User: A leucine on a surface loop of CheW, a bacterial chemotaxis adaptor, lies against several side chains of my nanobody. How do mutations in the nanobody change this interface?

The target sequence is: MQLCTFKLGDYFFGVDVEKVQEVIRHQEMTRIPLAKKEIRGLINLRGQIVTAVDLRLLLGLSKFSDSDEPMNIIICDDDGAVSFQVDEIGDVLDVDESSFEYPPETLKGIARELIQGAYKLTDRLLLVLDADKAVEVTA

The starting binder is: QLQLVESGGGLVQAGGSLRLSCTASGSLLLIGWFRQGPGKEREFVAVINLESGDTYYVDSVKGRFTISRDNAKNTLYLQMNSLKSEDTAVYYCAAQLVSRPIKLYWGKGTRVTVSS

Computed backbone of the complex, before any changes:
Amino acid sequence: MQLCTFKLGDYFFGVDVEKVQEVIRHQEMTRIPLAKKEIRGLINLRGQIVTAVDLRLLLGLSKFSDSDEPMNIIICDDDGAVSFQVDEIGDVLDVDESSFEYPPETLKGIARELIQGAYKLTDRLLLVLDADKAVEVTA
Amino acid sequence: QLQLVESGGGLVQAGGSLRLSCTASGSLLLIGWFRQGPGKEREFVAVINLESGDTYYVDSVKGRFTISRDNAKNTLYLQMNSLKSEDTAVYYCAAQLVSRPIKLYWGKGTRVTVSS
């Protein structure tokens, strides 16, 4: 299984590479007043309008500030694409399915629902984001 | 699937009025209007949050445009008065569904041309 890896604060995450359309640098965004706080705005990706989502905030972490310039992971979805904004992009990793563990008990709320589990790497824990659930999160 | 259908665009003289309509299916959290002028990026115009009833307008249209909704017809309106040439744009209806609140769905747009 191949995972596109990324950082959110001190956490190391991966998402199924087959769910990723592309990864792009920070883009200027059009604000959407009164939208849910997880929505940072709109990105125009070569004519495709993509909703930019603060993935830190979606997972219950400290949101990005206006001065931050997060990277964008564009996730494929049935009705188009969504950008999950992240701190840093890592390598694509192959993971050994035998090292899979269920989510840590310390995860609470919506974050626990969006994390499939973890892989124990040599020097760190890799948390697996469920891309399908993340794009379908309800308020 | 959510369908958003705009209508009401057309050619109008400066100082005139138009009313745009957007019909939408489904349970909505937020619905509103964006526009894209010639050679410009798509910009916010007006929005209503259906949970709170709050509305918000971009400064350039405050006092001239009014957003409203007919719940019985599931239709959003944008009443545009005192139109100016800089209001010329394709106007898009956009909405968030209760069932998928982090996505924004778009209509195909309706063209408004304001002549001097």

Advisor: All structures here are computed, and each effect on binding is a judgment from the modelled interface, not a measurement. Numbering runs sequentially along each chain rather than by an antibody scheme.

That leucine is the target's Leu34. Together with its neighbor Pro33, it meets binder Val47 and Tyr56. Elsewhere, the binder's long loop around Arg100 reaches the target's acidic Asp77, Asp79 and Glu136. Each variant is compared with the parent, meaning the best design so far.

User: What happens on changing the binder's asparagine 49 to aspartate?

Advisor: Asn49 rests against target Leu34 and hydrogen-bonds to its backbone. The mutation gives a predicted loss, so the parent stays. Asp49 holds no steady contact, binder Leu30 leaves Leu34, and binder Arg100 loses its salt bridge to target Glu136. A negative charge is probably unwelcome beside this hydrophobic loop.

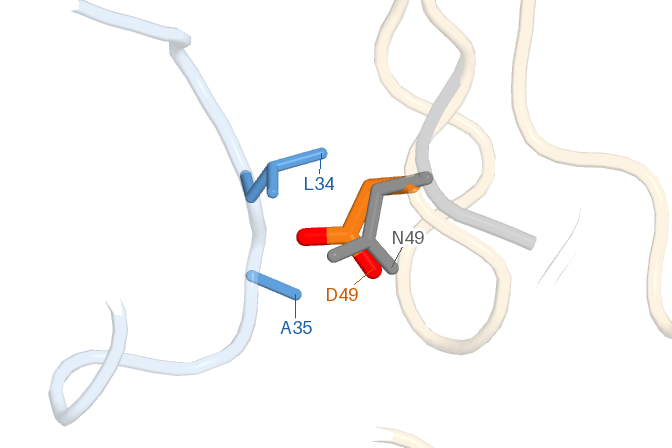
Asparagine 49 to aspartate, with the old side chain gray, the new one orange, and target Leu34 and Ala35 blue. Throughout, dashed lines are the polar contacts of just the one model drawn; the text counts only contacts that most of the models share.

User: And arginine 100 to lysine?

Advisor: Arg100 forms salt bridges with target Asp77, Asp79 and Glu136. The variant scores level with the parent and is not kept. Lys100 leans on Glu136 without any of those bridges, which suggests they are not essential.

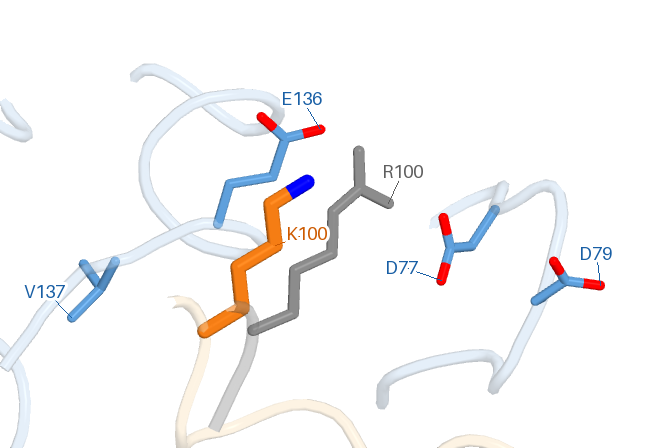
Arginine 100 to lysine, with target Asp77, Asp79, Glu136 and Val137.

User: What about tyrosine 56 to arginine?

Advisor: Tyr56 lies against target Pro33 and Leu34. Predicted affinity rises, and this variant becomes the parent. Arg56 covers the same pair, though it brings a like charge near target Arg31, and binder Leu104 loses its backbone hydrogen bond to target Thr51. The contacts do not explain the gain.

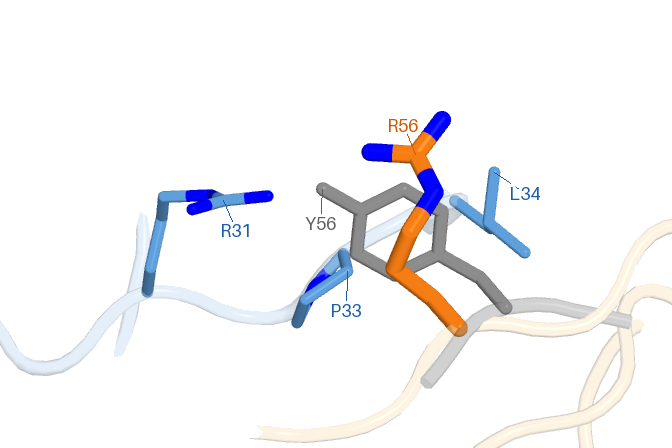
Tyrosine 56 to arginine, with target Arg31, Pro33 and Leu34.

User: How does glutamine 96 to glutamate fare?

Advisor: Gln96 only grazes target Ala35, Lys36 and Ile39. This variant scores below the parent and is dropped. Glu96 just brushes Lys36, while binder Leu30 loses target Leu34 and Ala35, and binder Asn49 loses its hydrogen bond. The added charge may disturb how this target loop sits, despite the nearby lysine.

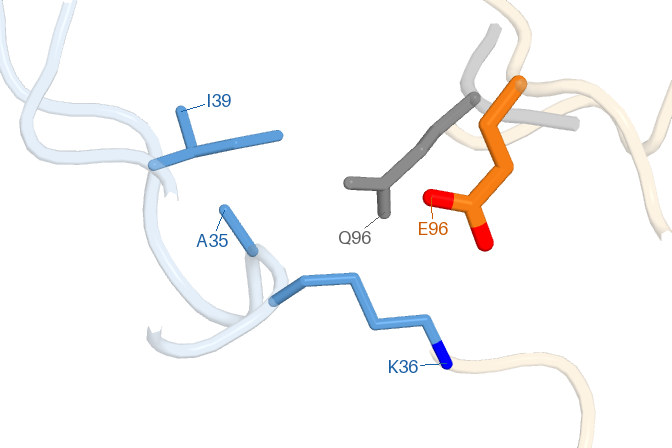
Glutamine 96 to glutamate, with target Ala35, Lys36 and Ile39.

User: What does leucine 104 to isoleucine do?

Advisor: In the current parent, Leu104 makes only faint contact with target Ile32, Leu42 and Thr51. Predicted binding is essentially unchanged, so leucine stays. Ile104 settles against target Ile32 and Ile39, but binder Arg42 loses a backbone hydrogen bond to target Thr30, perhaps offsetting the closer fit.

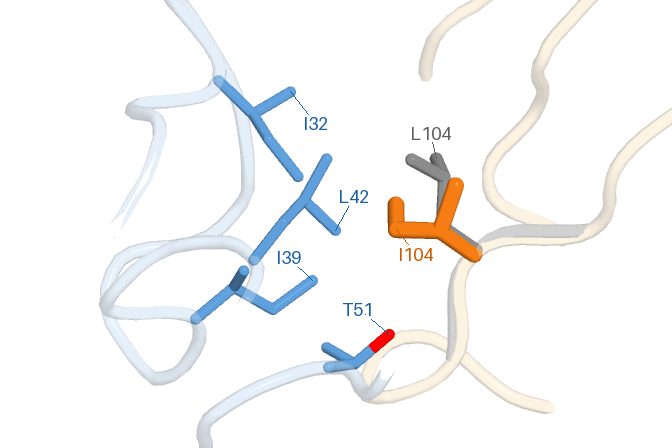
Leucine 104 to isoleucine, with target Ile32, Ile39, Leu42 and Thr51.

User: And leucine 104 to glutamine?

Advisor: Starting from the same light contacts, this variant scores about even with the parent and is set aside. Gln104 skims the same target residues as leucine. Tolerance of a polar group suggests that this side chain contributes little.

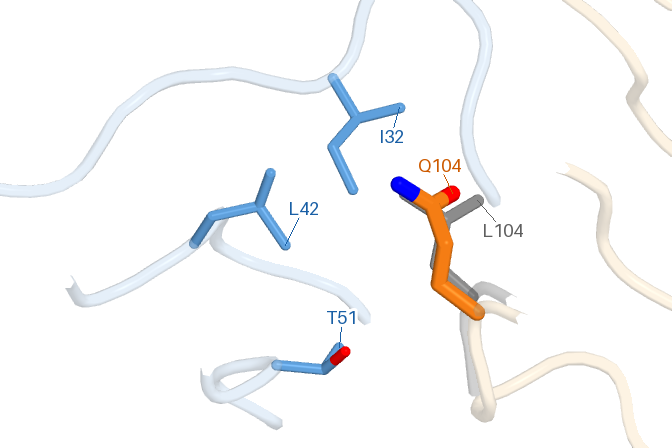
Leucine 104 to glutamine, with target Ile32, Leu42 and Thr51.

User: What about arginine 56 to threonine?

Advisor: Arg56 touches target Pro33 and Leu34, close to Arg31. Predicted affinity holds steady, and arginine remains. Thr56 keeps the packing without the like-charge pairing, and binder Leu104 regains its bond to target Thr51. The earlier gain may therefore owe more to removing tyrosine than to adding arginine.

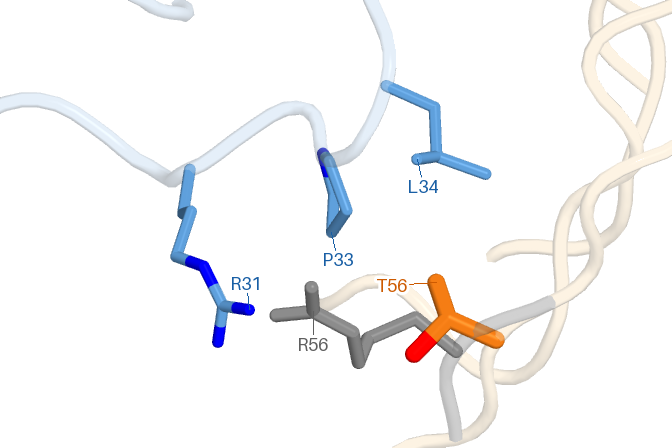
Arginine 56 to threonine, with target Arg31, Pro33 and Leu34.

User: What comes of lysine 103 to phenylalanine?

Advisor: Lys103 forms a salt bridge with target Asp77 and touches Val82. The mutation is predicted to boost binding and joins Arg56 in the parent. Phe103 presses against target Asp77, Val82 and Val135, and binder Ile102 now reaches Val82 too. Covering those valines with a ring seems worth more than the charge pair.

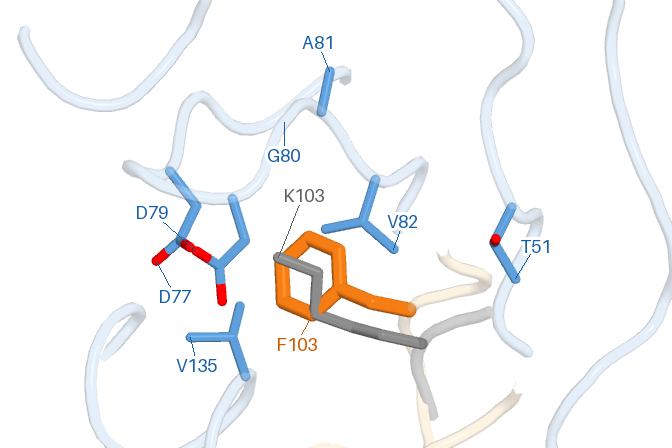
Lysine 103 to phenylalanine, with target Asp77, Val82, Val135 and nearby residues.

User: And leucine 29 to asparagine?

Advisor: Leu29 contacts target Lys36 and Ala139. There is no clear predicted change, so the parent stands. Asn29 retains only a glancing touch on Lys36, implying that the leucine's contacts are peripheral.

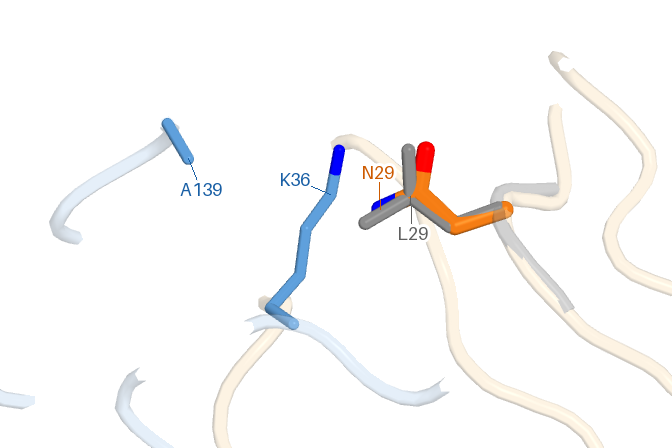
Leucine 29 to asparagine, with target Lys36 and Ala139.

User: How about arginine 56 to leucine?

Advisor: Arg56 still sits on target Pro33 and Leu34. The variant scores on a par with the parent, which keeps arginine. Leu56 covers the same pair, so this contact appears to accept charged, polar and aliphatic side chains alike.

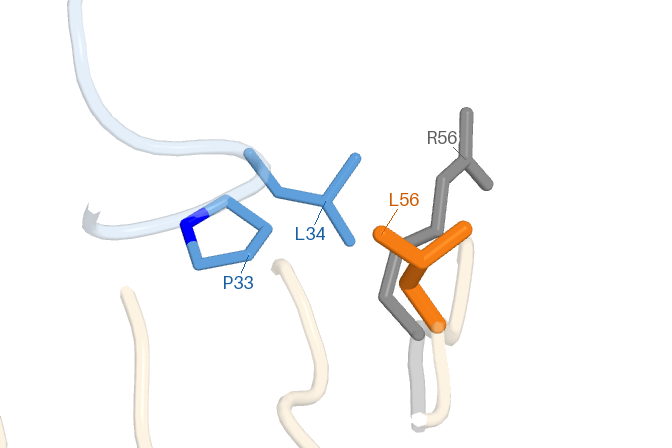
Arginine 56 to leucine, with target Pro33 and Leu34.

User: What does phenylalanine 103 to threonine do?

Advisor: Phe103 lies across target Asp77, Val82 and Val135. Predicted affinity falls, and phenylalanine stays. Thr103 scarcely reaches target Asp79, Val82 and Val135, while binder Ile102 trades target Val82 and Phe84 for Leu58. Threonine is probably too short to cover this patch.

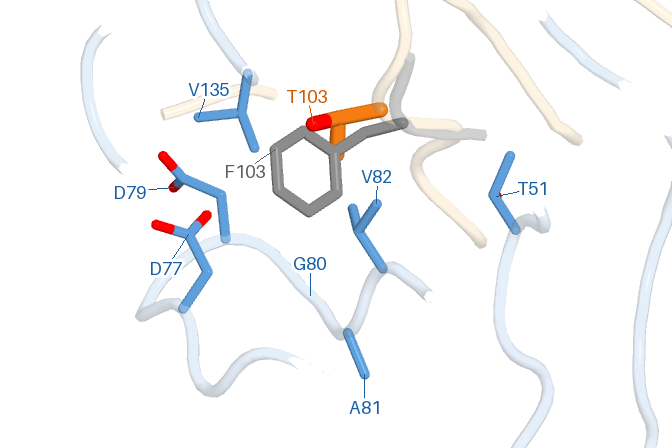
Phenylalanine 103 to threonine, with target Asp77, Asp79, Val82 and Val135.

User: And asparagine 49 to threonine?

Advisor: Asn49 has both packing and a hydrogen bond with target Leu34. The predicted effect is neutral, so asparagine remains. Thr49 keeps the packing without the bond. Set beside the aspartate result, this suggests that an uncharged contact matters more than the hydrogen bond.

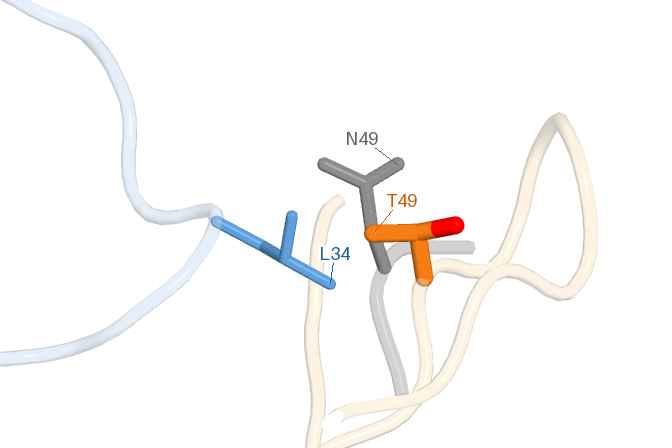
Asparagine 49 to threonine, with target Leu34.

User: What about phenylalanine 103 to tryptophan?

Advisor: The parent's ring touches target Asp77, Val82 and Val135. Tryptophan is predicted to diminish binding and is not adopted. It contacts target Asp77, Gly80, Ala81 and Val135, and hydrogen-bonds to the Val135 backbone. However, neither it nor binder Ile102 holds target Val82, and binder Tyr105 stops resting on target Asp79. The larger ring may push the loop out of place.

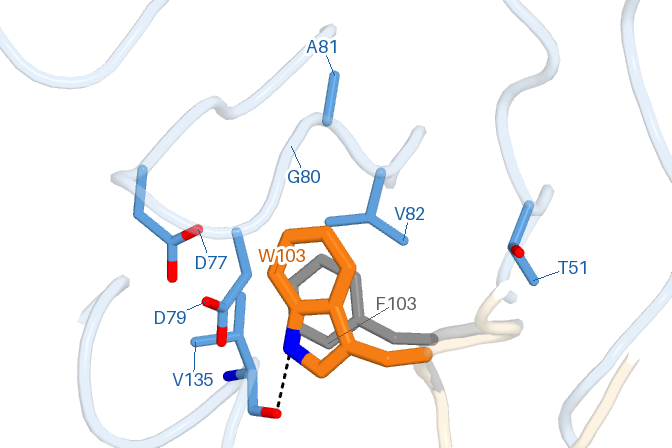
Phenylalanine 103 to tryptophan, with target Asp77, Gly80, Ala81, Val82 and Val135.

User: How does isoleucine 102 to alanine fare?

Advisor: Ile102 nestles among target Ile39, Val53, Val82, Phe84 and Val135, with a backbone hydrogen bond to Thr51. The variant scores above the parent and replaces it. Ala102 touches target Val135, and their backbones hydrogen-bond. Binder Pro101 gains target Glu136, and binder Phe103 gains target Gly80 and Ala81. The small side chain probably lets the loop reseat, outweighing the hydrophobic contacts it gives up.

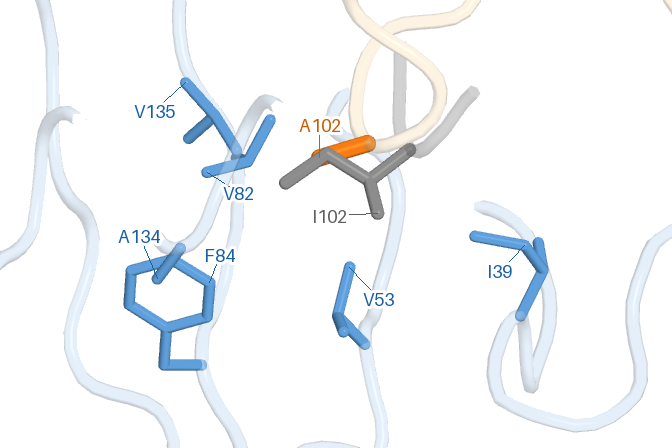
Isoleucine 102 to alanine, with target Ile39, Val53, Val82, Phe84 and Val135.

User: And aspartate 54 to glutamate?

Advisor: Asp54 is only just in reach of target Leu34. Predicted affinity stays about the same, and aspartate is retained. The longer Glu54 does rest on Leu34, but that contact apparently adds little.

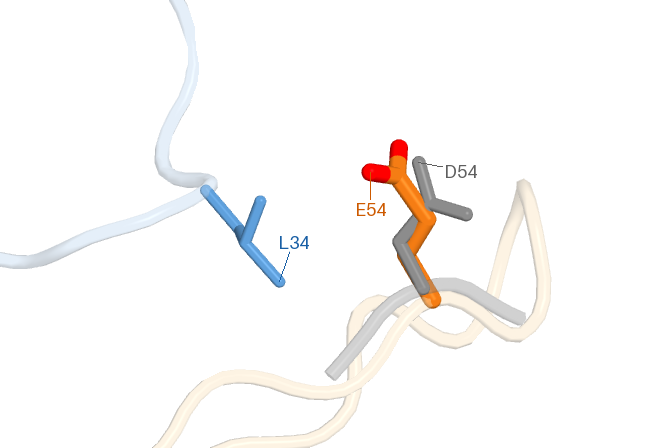
Aspartate 54 to glutamate, with target Leu34.

User: What happens with arginine 100 to proline?

Advisor: Arg100 pairs with target Asp77, Asp79 and Glu136. The result is a large predicted loss, so arginine stays. Pro100 merely brushes Glu136, and distant contacts go too, including binder Phe34 on target Ile32 and the salt bridge from binder Glu51 to target Lys36. Since lysine gives up Arg100's bridges harmlessly in an earlier parent, proline's rigid backbone probably does much of the damage.

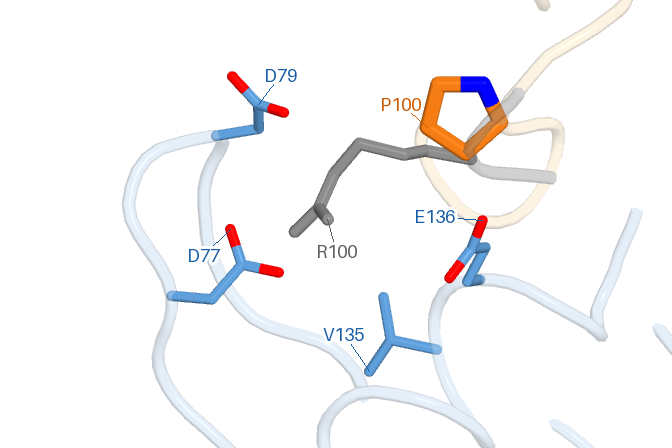
Arginine 100 to proline, with target Asp77, Asp79, Val135 and Glu136.

User: What about phenylalanine 103 to arginine?

Advisor: Phe103 now spans target Asp77, Asp79, Gly80, Ala81, Val82 and Val135. This variant scores far below the parent and is discarded. Arg103 forms a salt bridge with Asp77, hydrogen-bonds to the Gly80 backbone and touches Asp79 and Val82, but leaves Ala81 and Val135. As with lysine, charge pairing seems a poor substitute for a fitted ring.

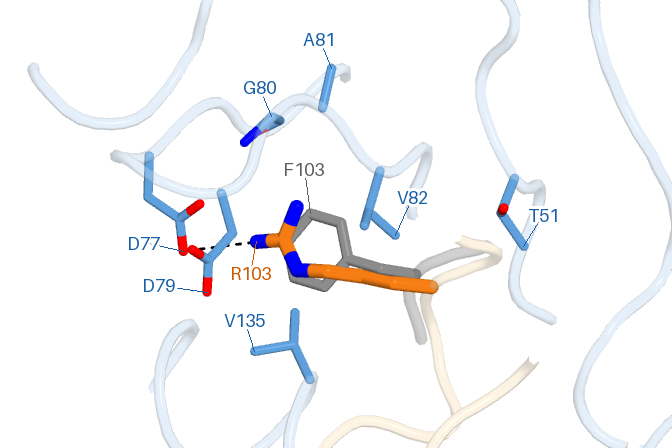
Phenylalanine 103 to arginine, with target Asp77, Asp79, Gly80, Val82 and Val135.

User: Which design comes out best, and what does this target want?

Advisor: The best carries tyrosine 56 to arginine, isoleucine 102 to alanine and lysine 103 to phenylalanine. It scores far above the start, with a confidently predicted interface.

Its sequence is: QLQLVESGGGLVQAGGSLRLSCTASGSLLLIGWFRQGPGKEREFVAVINLESGDTRYVDSVKGRFTISRDNAKNTLYLQMNSLKSEDTAVYYCAAQLVSRPAFLYWGKGTRVTVSS

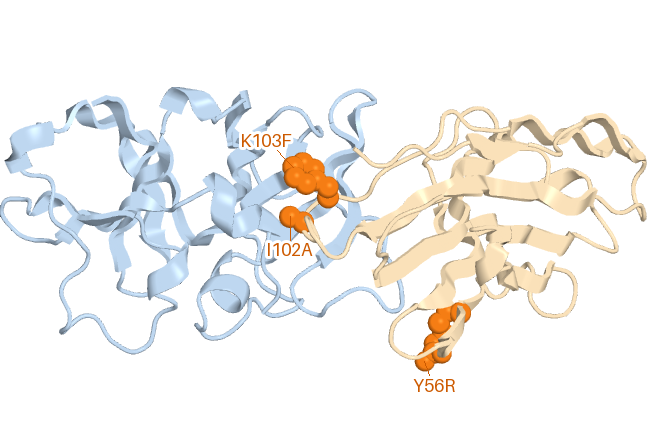
The final complex, with the target pale blue, the binder pale orange and the side chains that differ from the start as orange spheres.

The predictions favor a binder that holds two main patches. At the target's Val82 and Val135, they favor phenylalanine at binder position 103 over a short, a bulkier or a positively charged residue. Beside it, they prefer alanine to isoleucine at 102, with a backbone bond to Val135. Position 100 faces the target's acids and suits arginine or lysine, while proline is to be avoided.

At the target's Pro33 and Leu34, they favor an uncharged residue at binder position 49, and arginine, threonine or leucine over tyrosine at 56. New negative charges at 49 and 96 are disfavored, whereas binder positions 29, 54 and 104 tolerate the substitutions tried. Binder Phe34, Phe44, Val47 and Trp106 supply further hydrophobic contacts in the model, though no variant tests their importance.